The target is a TTHB210-like domain-containing protein.

Target sequence: MIHVCRTIAVSLLFGLTTSAIAATENLPLASTLPADVVKISPVVPAMGEHWANPKDLPLGPIYGVSEGRVIFLEFMIDRDTLAKGTSFTDLKSKAGIPLPSVEHVDFDWEPDGHEGYTVPHYDIHLYFVPHNEHMAIKP

Starting nanobody, numbered sequentially along the chain: QVQLQESGGGLVQPGGSLRLSCAASGFTIRNAMMRWYRQAPGEEREFVAFILAINGITNYADSVKGRFTISRDNGKNTLYLQMNSLKPEDTAVYFCVAPLGVTDDSWGQGTQVTVSS

None of these binders has been made or tested; all structures and outcomes are computed predictions.

## Variant 1: L100F

The binder's Leu100, in CDR3, has no steady contact with the target. If L100F goes in, is the complex more or less stable?

Prediction: Much less stable, so the starting design remains the baseline. The variant has no reliable modelled pose, and the old contacts do not explain why.

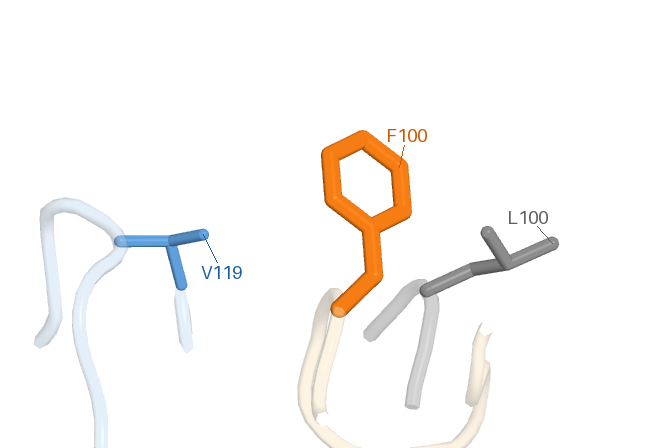
L100F beside target Val119, with the old side chain gray, the new one orange and the target blue. The close-ups each come from a single predicted structure, whose polar contacts are dashed; the discussion ignores those that don't recur across predictions.

## Variant 2: N31H and V102Y

In CDR1, the backbone of Asn31 hydrogen-bonds to target Thr118. In CDR3, Val102 rests against target Pro58, Leu59, Thr81 and Phe88, and its backbone bonds to Asp78. What is the call on N31H with V102Y: keep, cut or indifferent?

Prediction: Cut; computed binding worsens sharply, and the binder cannot be placed with confidence. Tyrosine may be too large for valine's mostly nonpolar niche, though histidine could also contribute.

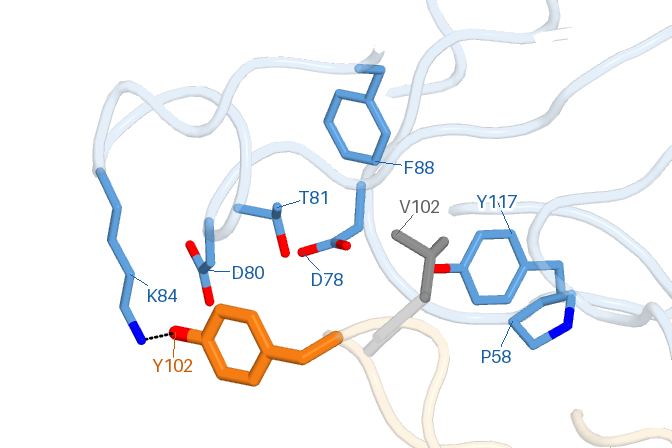
V102Y among target residues including Pro58, Asp78, Thr81 and Phe88.

## Variant 3: I57V

Ile57, in CDR2, lies against target Ile40 and Ser41. What verdict does I57V get?

Prediction: Unfavourable; expected binding drops steeply, with no dependable pose. Losing a methyl group may loosen the packing in this particular baseline, but that hardly explains so large an effect.

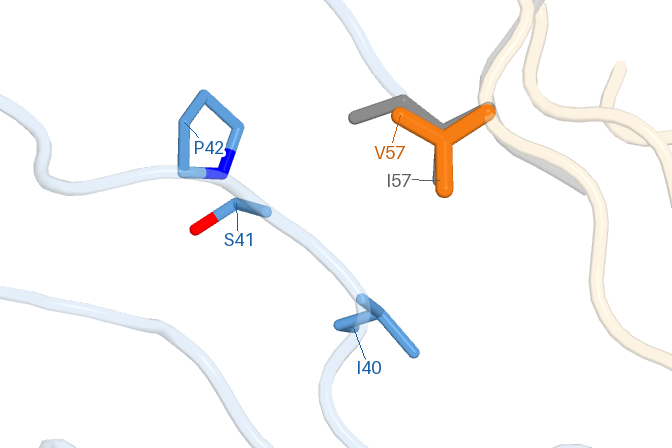
I57V laid onto the baseline's pose, near target Ile40, Ser41 and Pro42.

## Variant 4: N59M and V102L

Asn59 in CDR2 touches target Val38, while the binder's Val102 occupies the patch around target Leu59 and Phe88. Do N59M and V102L make this a weaker binder?

Prediction: Yes, a much weaker one in the model, and its contacts are uncertain. Leucine is longer than valine and branches differently, so it may fit poorly despite being hydrophobic. Its effect cannot be separated from methionine's.

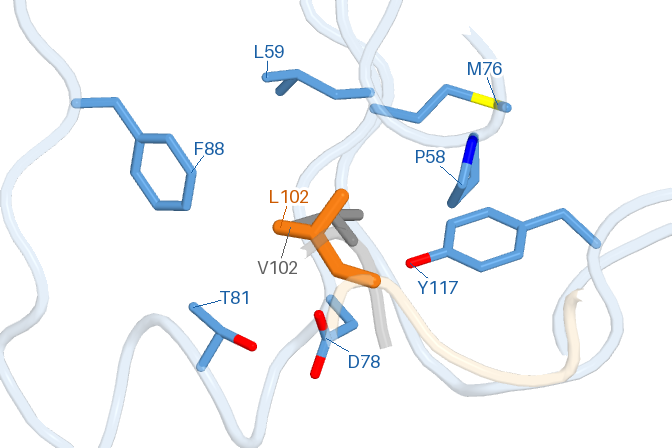
V102L with target Pro58, Leu59, Met76 and Phe88 among its neighbours.

## Variant 5: N31L and G101R

The binder's Asn31 bonds through its backbone to target Thr118, and Gly101 in CDR3 grazes target Pro58, Asp78 and Tyr117. With N31L and G101R, is the complex more or less stable?

Prediction: Less stable, and no convincing arrangement emerges. Arginine could in principle pair with target Asp78, but replacing glycine may crowd or stiffen the loop. Neither substitution is isolated here.

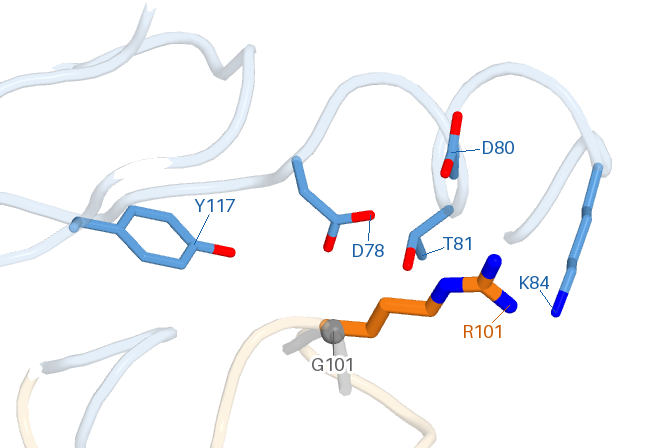
G101R near target Asp78, Asp80, Lys84 and Tyr117.

## Variant 6: P99S and L100F

In CDR3, Pro99 sits against target Pro58, while Leu100 has no lasting partner. Are P99S and L100F a pair to keep, to cut or to regard with indifference?

Prediction: Keep; computed binding improves, and this becomes the baseline. Ser99 lightly touches target Pro58 and Tyr117, and Phe100 brushes target Tyr117 and Val119. The binder's Asn31 gains a backbone-to-backbone hydrogen bond with target Thr118. Meanwhile, binder Ala53 loses its bond and packing with target Gly116, and Val102 comes away from target Pro58.

Since L100F alone fares badly, serine makes the difference when phenylalanine is present. Removing the rigid proline may let the loop accommodate the aromatic ring.

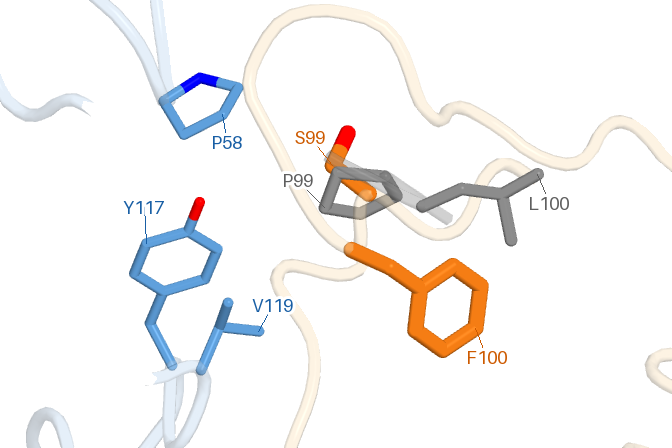
P99S and L100F beside target Pro58, Tyr117 and Val119.

## Variant 7: N31L and A53N

The binder's Asn31 now both hydrogen-bonds to and leans on target Thr118, and Ala53 in CDR2 only skims target Gly116. What is the verdict on N31L with A53N?

Prediction: Unfavourable; modelled binding falls far below the baseline, leaving no trustworthy contacts to read. Asparagine may be too bulky so near the target's backbone, although the pair is judged only as a whole.

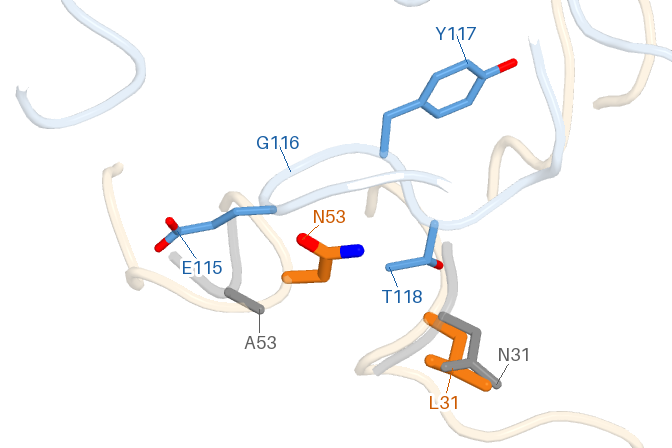
N31L and A53N along the target loop from Glu115 to Thr118.

## Variant 8: I57L and V102F

The binder's Ile57 contacts target Ile40. Its Val102 meets target Leu59 and Phe88 and retains the backbone bond to Asp78. Do I57L and V102F weaken binding?

Prediction: Yes, predicted binding is far weaker, and the pose is doubtful. Phenylalanine may overfill valine's space, as suspected for tyrosine, though the altered branching at position 57 could matter too.

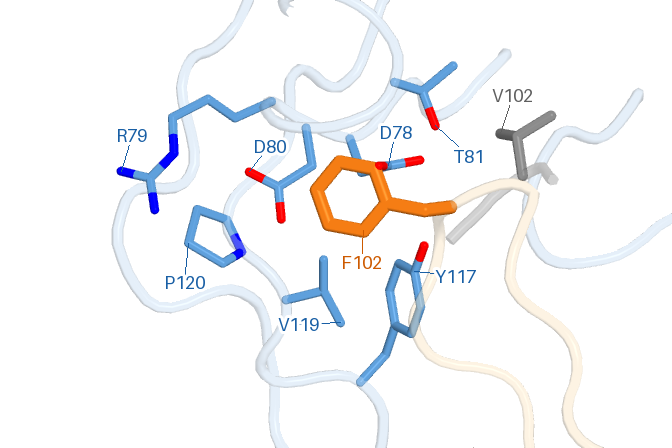
V102F laid onto the baseline's pose, near target Asp78, Thr81, Tyr117 and Val119.

## Variant 9: N31K and A53S

The binder's Asn31 holds target Thr118 through hydrogen bonds and packing, while Ala53 just reaches target Gly116. If N31K and A53S go in, does the complex gain or lose stability?

Prediction: It loses stability. Ser53 forms a hydrogen bond to target Glu115, but Lys31 makes only glancing contact with target Thr118 and Val119. The new bond apparently does not repay the lost hold on Thr118.

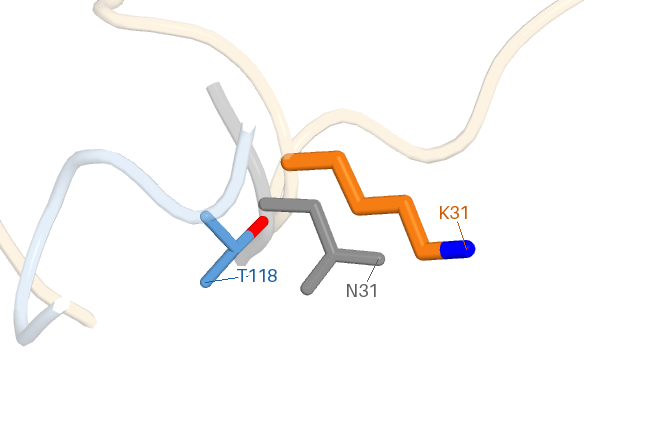
N31K beside target Thr118.

## Variant 10: G101F and V102T

The binder's Gly101 sits at the fringe of target Pro58, Asp78 and Tyr117, and Val102 nestles against target Leu59 and Phe88. Keep, cut or indifferent for G101F with V102T?

Prediction: Cut; expected binding is much worse, and the model settles on no clear pose. Threonine brings a hydroxyl to a nonpolar patch, while phenylalanine adds bulk where there was no side chain. Either could be responsible.

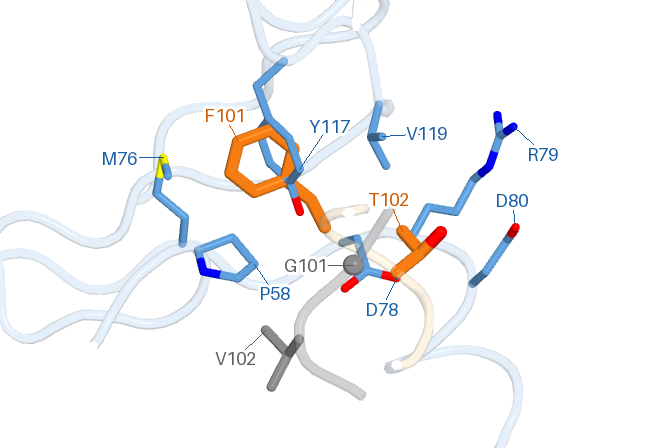
G101F and V102T laid onto the baseline's pose, near target Pro58, Met76, Asp78 and Tyr117.

## Variant 11: I57V and N59S

In CDR2, Ile57 rests on target Ile40, and Asn59 on target Val38 and Pro54. What verdict do I57V and N59S earn together?

Prediction: Favourable; computed binding goes up, and both join the baseline. Val57 lightly contacts target Val38, Lys39 and Ile40, and Ser59 stays against target Pro54. The binder's Asn55 gains a hydrogen bond to the backbone of target Ile40.

Two smaller side chains may let CDR2 settle where that bond can form. I57V alone does poorly in the starting design, so its effect seems to depend on Ser59, the intervening CDR3 substitutions or both.

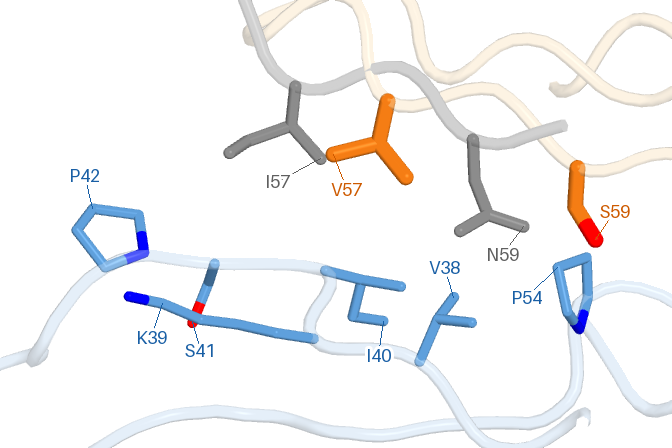
I57V and N59S facing target Val38 through Pro42, and Pro54.

## Variant 12: N31L

The binder's Asn31 lies against target Thr118, and their backbones share a hydrogen bond. Does N31L by itself make a weaker binder?

Prediction: Not weaker; it is predicted to be stronger and becomes the baseline. Leu31 still bonds through its backbone to target Thr118. The binder's Leu52 and Ala53 now press against target Gly116, and Ala53 recovers its backbone-to-backbone bond there.

A backbone bond does not require asparagine, and leucine may help seat neighbouring CDR2. The earlier losses involving N31L probably reflect the accompanying substitutions or the different baselines.

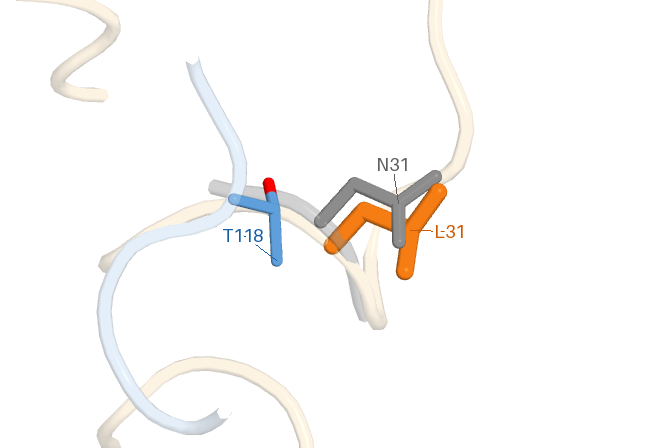
N31L next to target Thr118.

## Variant 13: S59E and F100Y

The binder's Ser59 contacts target Pro54, and Phe100 grazes target Tyr117 and Val119. Do S59E and F100Y leave the complex more or less stable?

Prediction: Far less stable. Glu59 still meets target Pro54, and Tyr100 adds a backbone hydrogen bond to target Tyr117, so the contacts do not explain the loss. One possibility is the cost of placing a charge beside nonpolar proline.

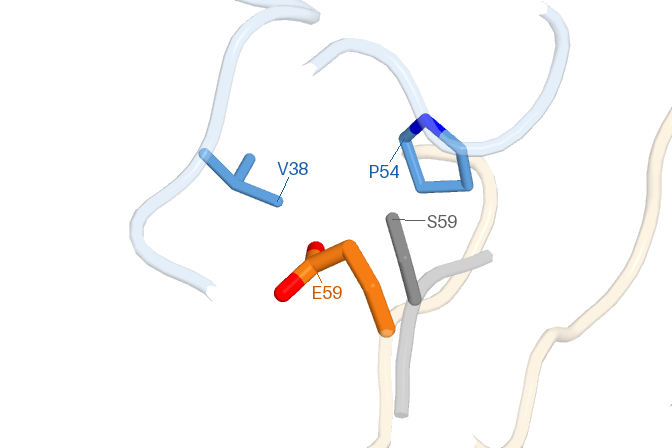
S59E with target Val38 and Pro54.

## Variant 14: M33I and I54G

Met33 in CDR1 fits against target Leu57, Pro58 and Tyr117, and Ile54 in CDR2 against target Glu115 and Thr118. What is the call on M33I with I54G: keep, cut or indifferent?

Prediction: Cut; modelled binding worsens greatly. Ile33 retains target Leu57 and Pro58 but loses Tyr117, and Gly54 scarcely reaches the old partners. Backbone hydrogen bonds appear from binder Asn55 to target Glu115 and from binder Phe100 to target Tyr117, yet they seem unable to replace the packing lost across the two positions.

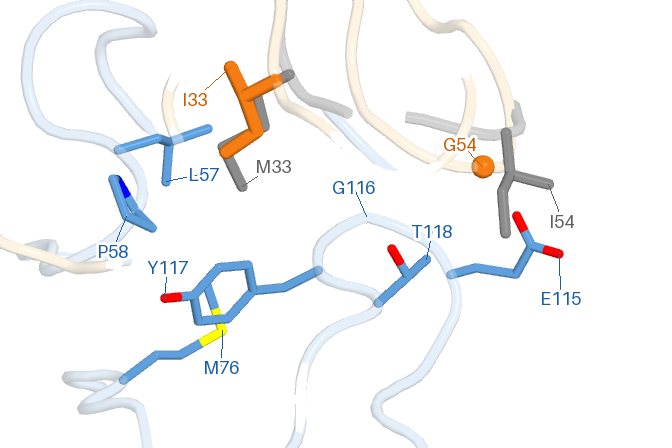
M33I and I54G near target Leu57, Pro58 and Glu115 through Thr118.

## Variant 15: M33I and V102L

The binder's Met33 spans target Leu57, Pro58 and Tyr117, while Val102 engages target Leu59, Phe88 and Asp78. What is the verdict on M33I with V102L?

Prediction: Unfavourable; expected binding falls heavily, and no pose is credible enough to interpret. Both substitutions preserve hydrophobicity, which suggests that shape matters at one or both sites.

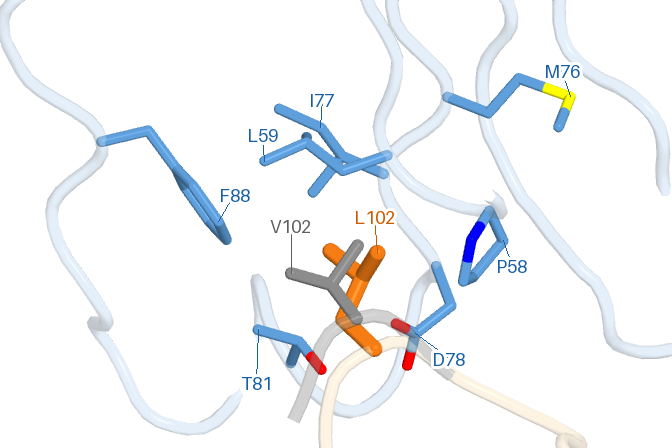
V102L amid target Pro58, Leu59, Asp78 and Phe88.

## Variant 16: I54Y and S59R

The binder's Ile54 lies along target Glu115 and Thr118, and Ser59 beside target Pro54. Do I54Y and S59R make this a weaker binder?

Prediction: Yes, far weaker by computation, with an unresolved placement, so the baseline stands. Both replacements are larger and may crowd CDR2. Arginine, like glutamate before it, also puts a charge at position 59.

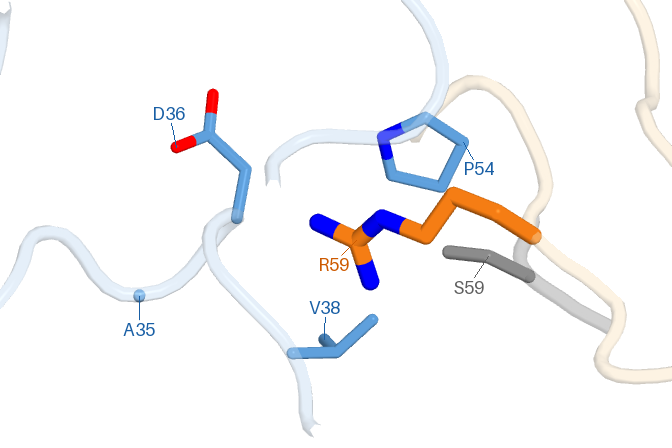
S59R near target Ala35, Asp36, Val38 and Pro54.

## What does this target want from a binder?

The best design overall is variant 12, carrying N31L, I57V, N59S, P99S and L100F. Its predicted binding is far better than that of the starting design, and its interface is modelled with moderate confidence.

Final sequence: QVQLQESGGGLVQPGGSLRLSCAASGFTIRLAMMRWYRQAPGEEREFVAFILAINGVTSYADSVKGRFTISRDNGKNTLYLQMNSLKPEDTAVYFCVASFGVTDDSWGQGTQVTVSS

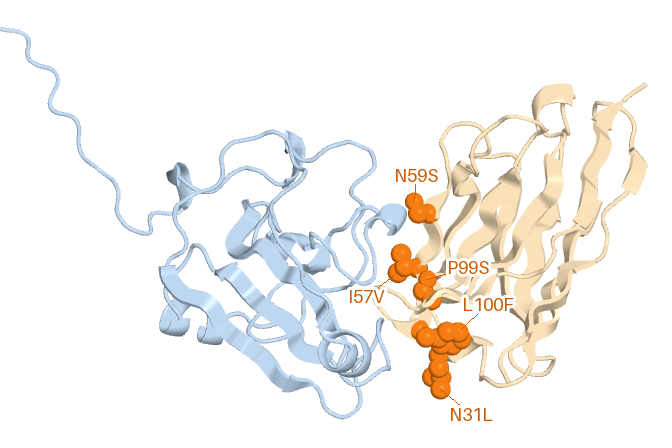
The whole final complex, with the target pale blue, the binder pale orange and the side chains that differ from the start as orange spheres.

The predictions favour closely fitted hydrophobic side chains. The binder's Met33 reaches target Leu57, Pro58 and Tyr117, Ile54 covers target Glu115 and Thr118, and compact Val102 meets target Leu59 and Phe88. Framework Phe47 and Phe50 rest on target Pro54, and Leu52 on target Ile40 and Gly116, though no variant probes these three.

The hydrogen bonds around this packing all involve backbone atoms. They link binder Leu31 to target Thr118, Ala53 to target Gly116, Asn55 to target Ile40, Val102 to target Asp78, and Arg35 to target Pro54 and Leu57. The predictions favour leucine at binder position 31 and alanine at 53, along with two pairs best carried intact: Val57 with small, neutral Ser59, and Ser99 with Phe100.

They disfavour larger or polar residues at binder position 102, bulk at 101, charge at 59, isoleucine at 33, and glycine or tyrosine at 54. Each of these cautions comes from paired substitutions, so the share of any single change remains uncertain.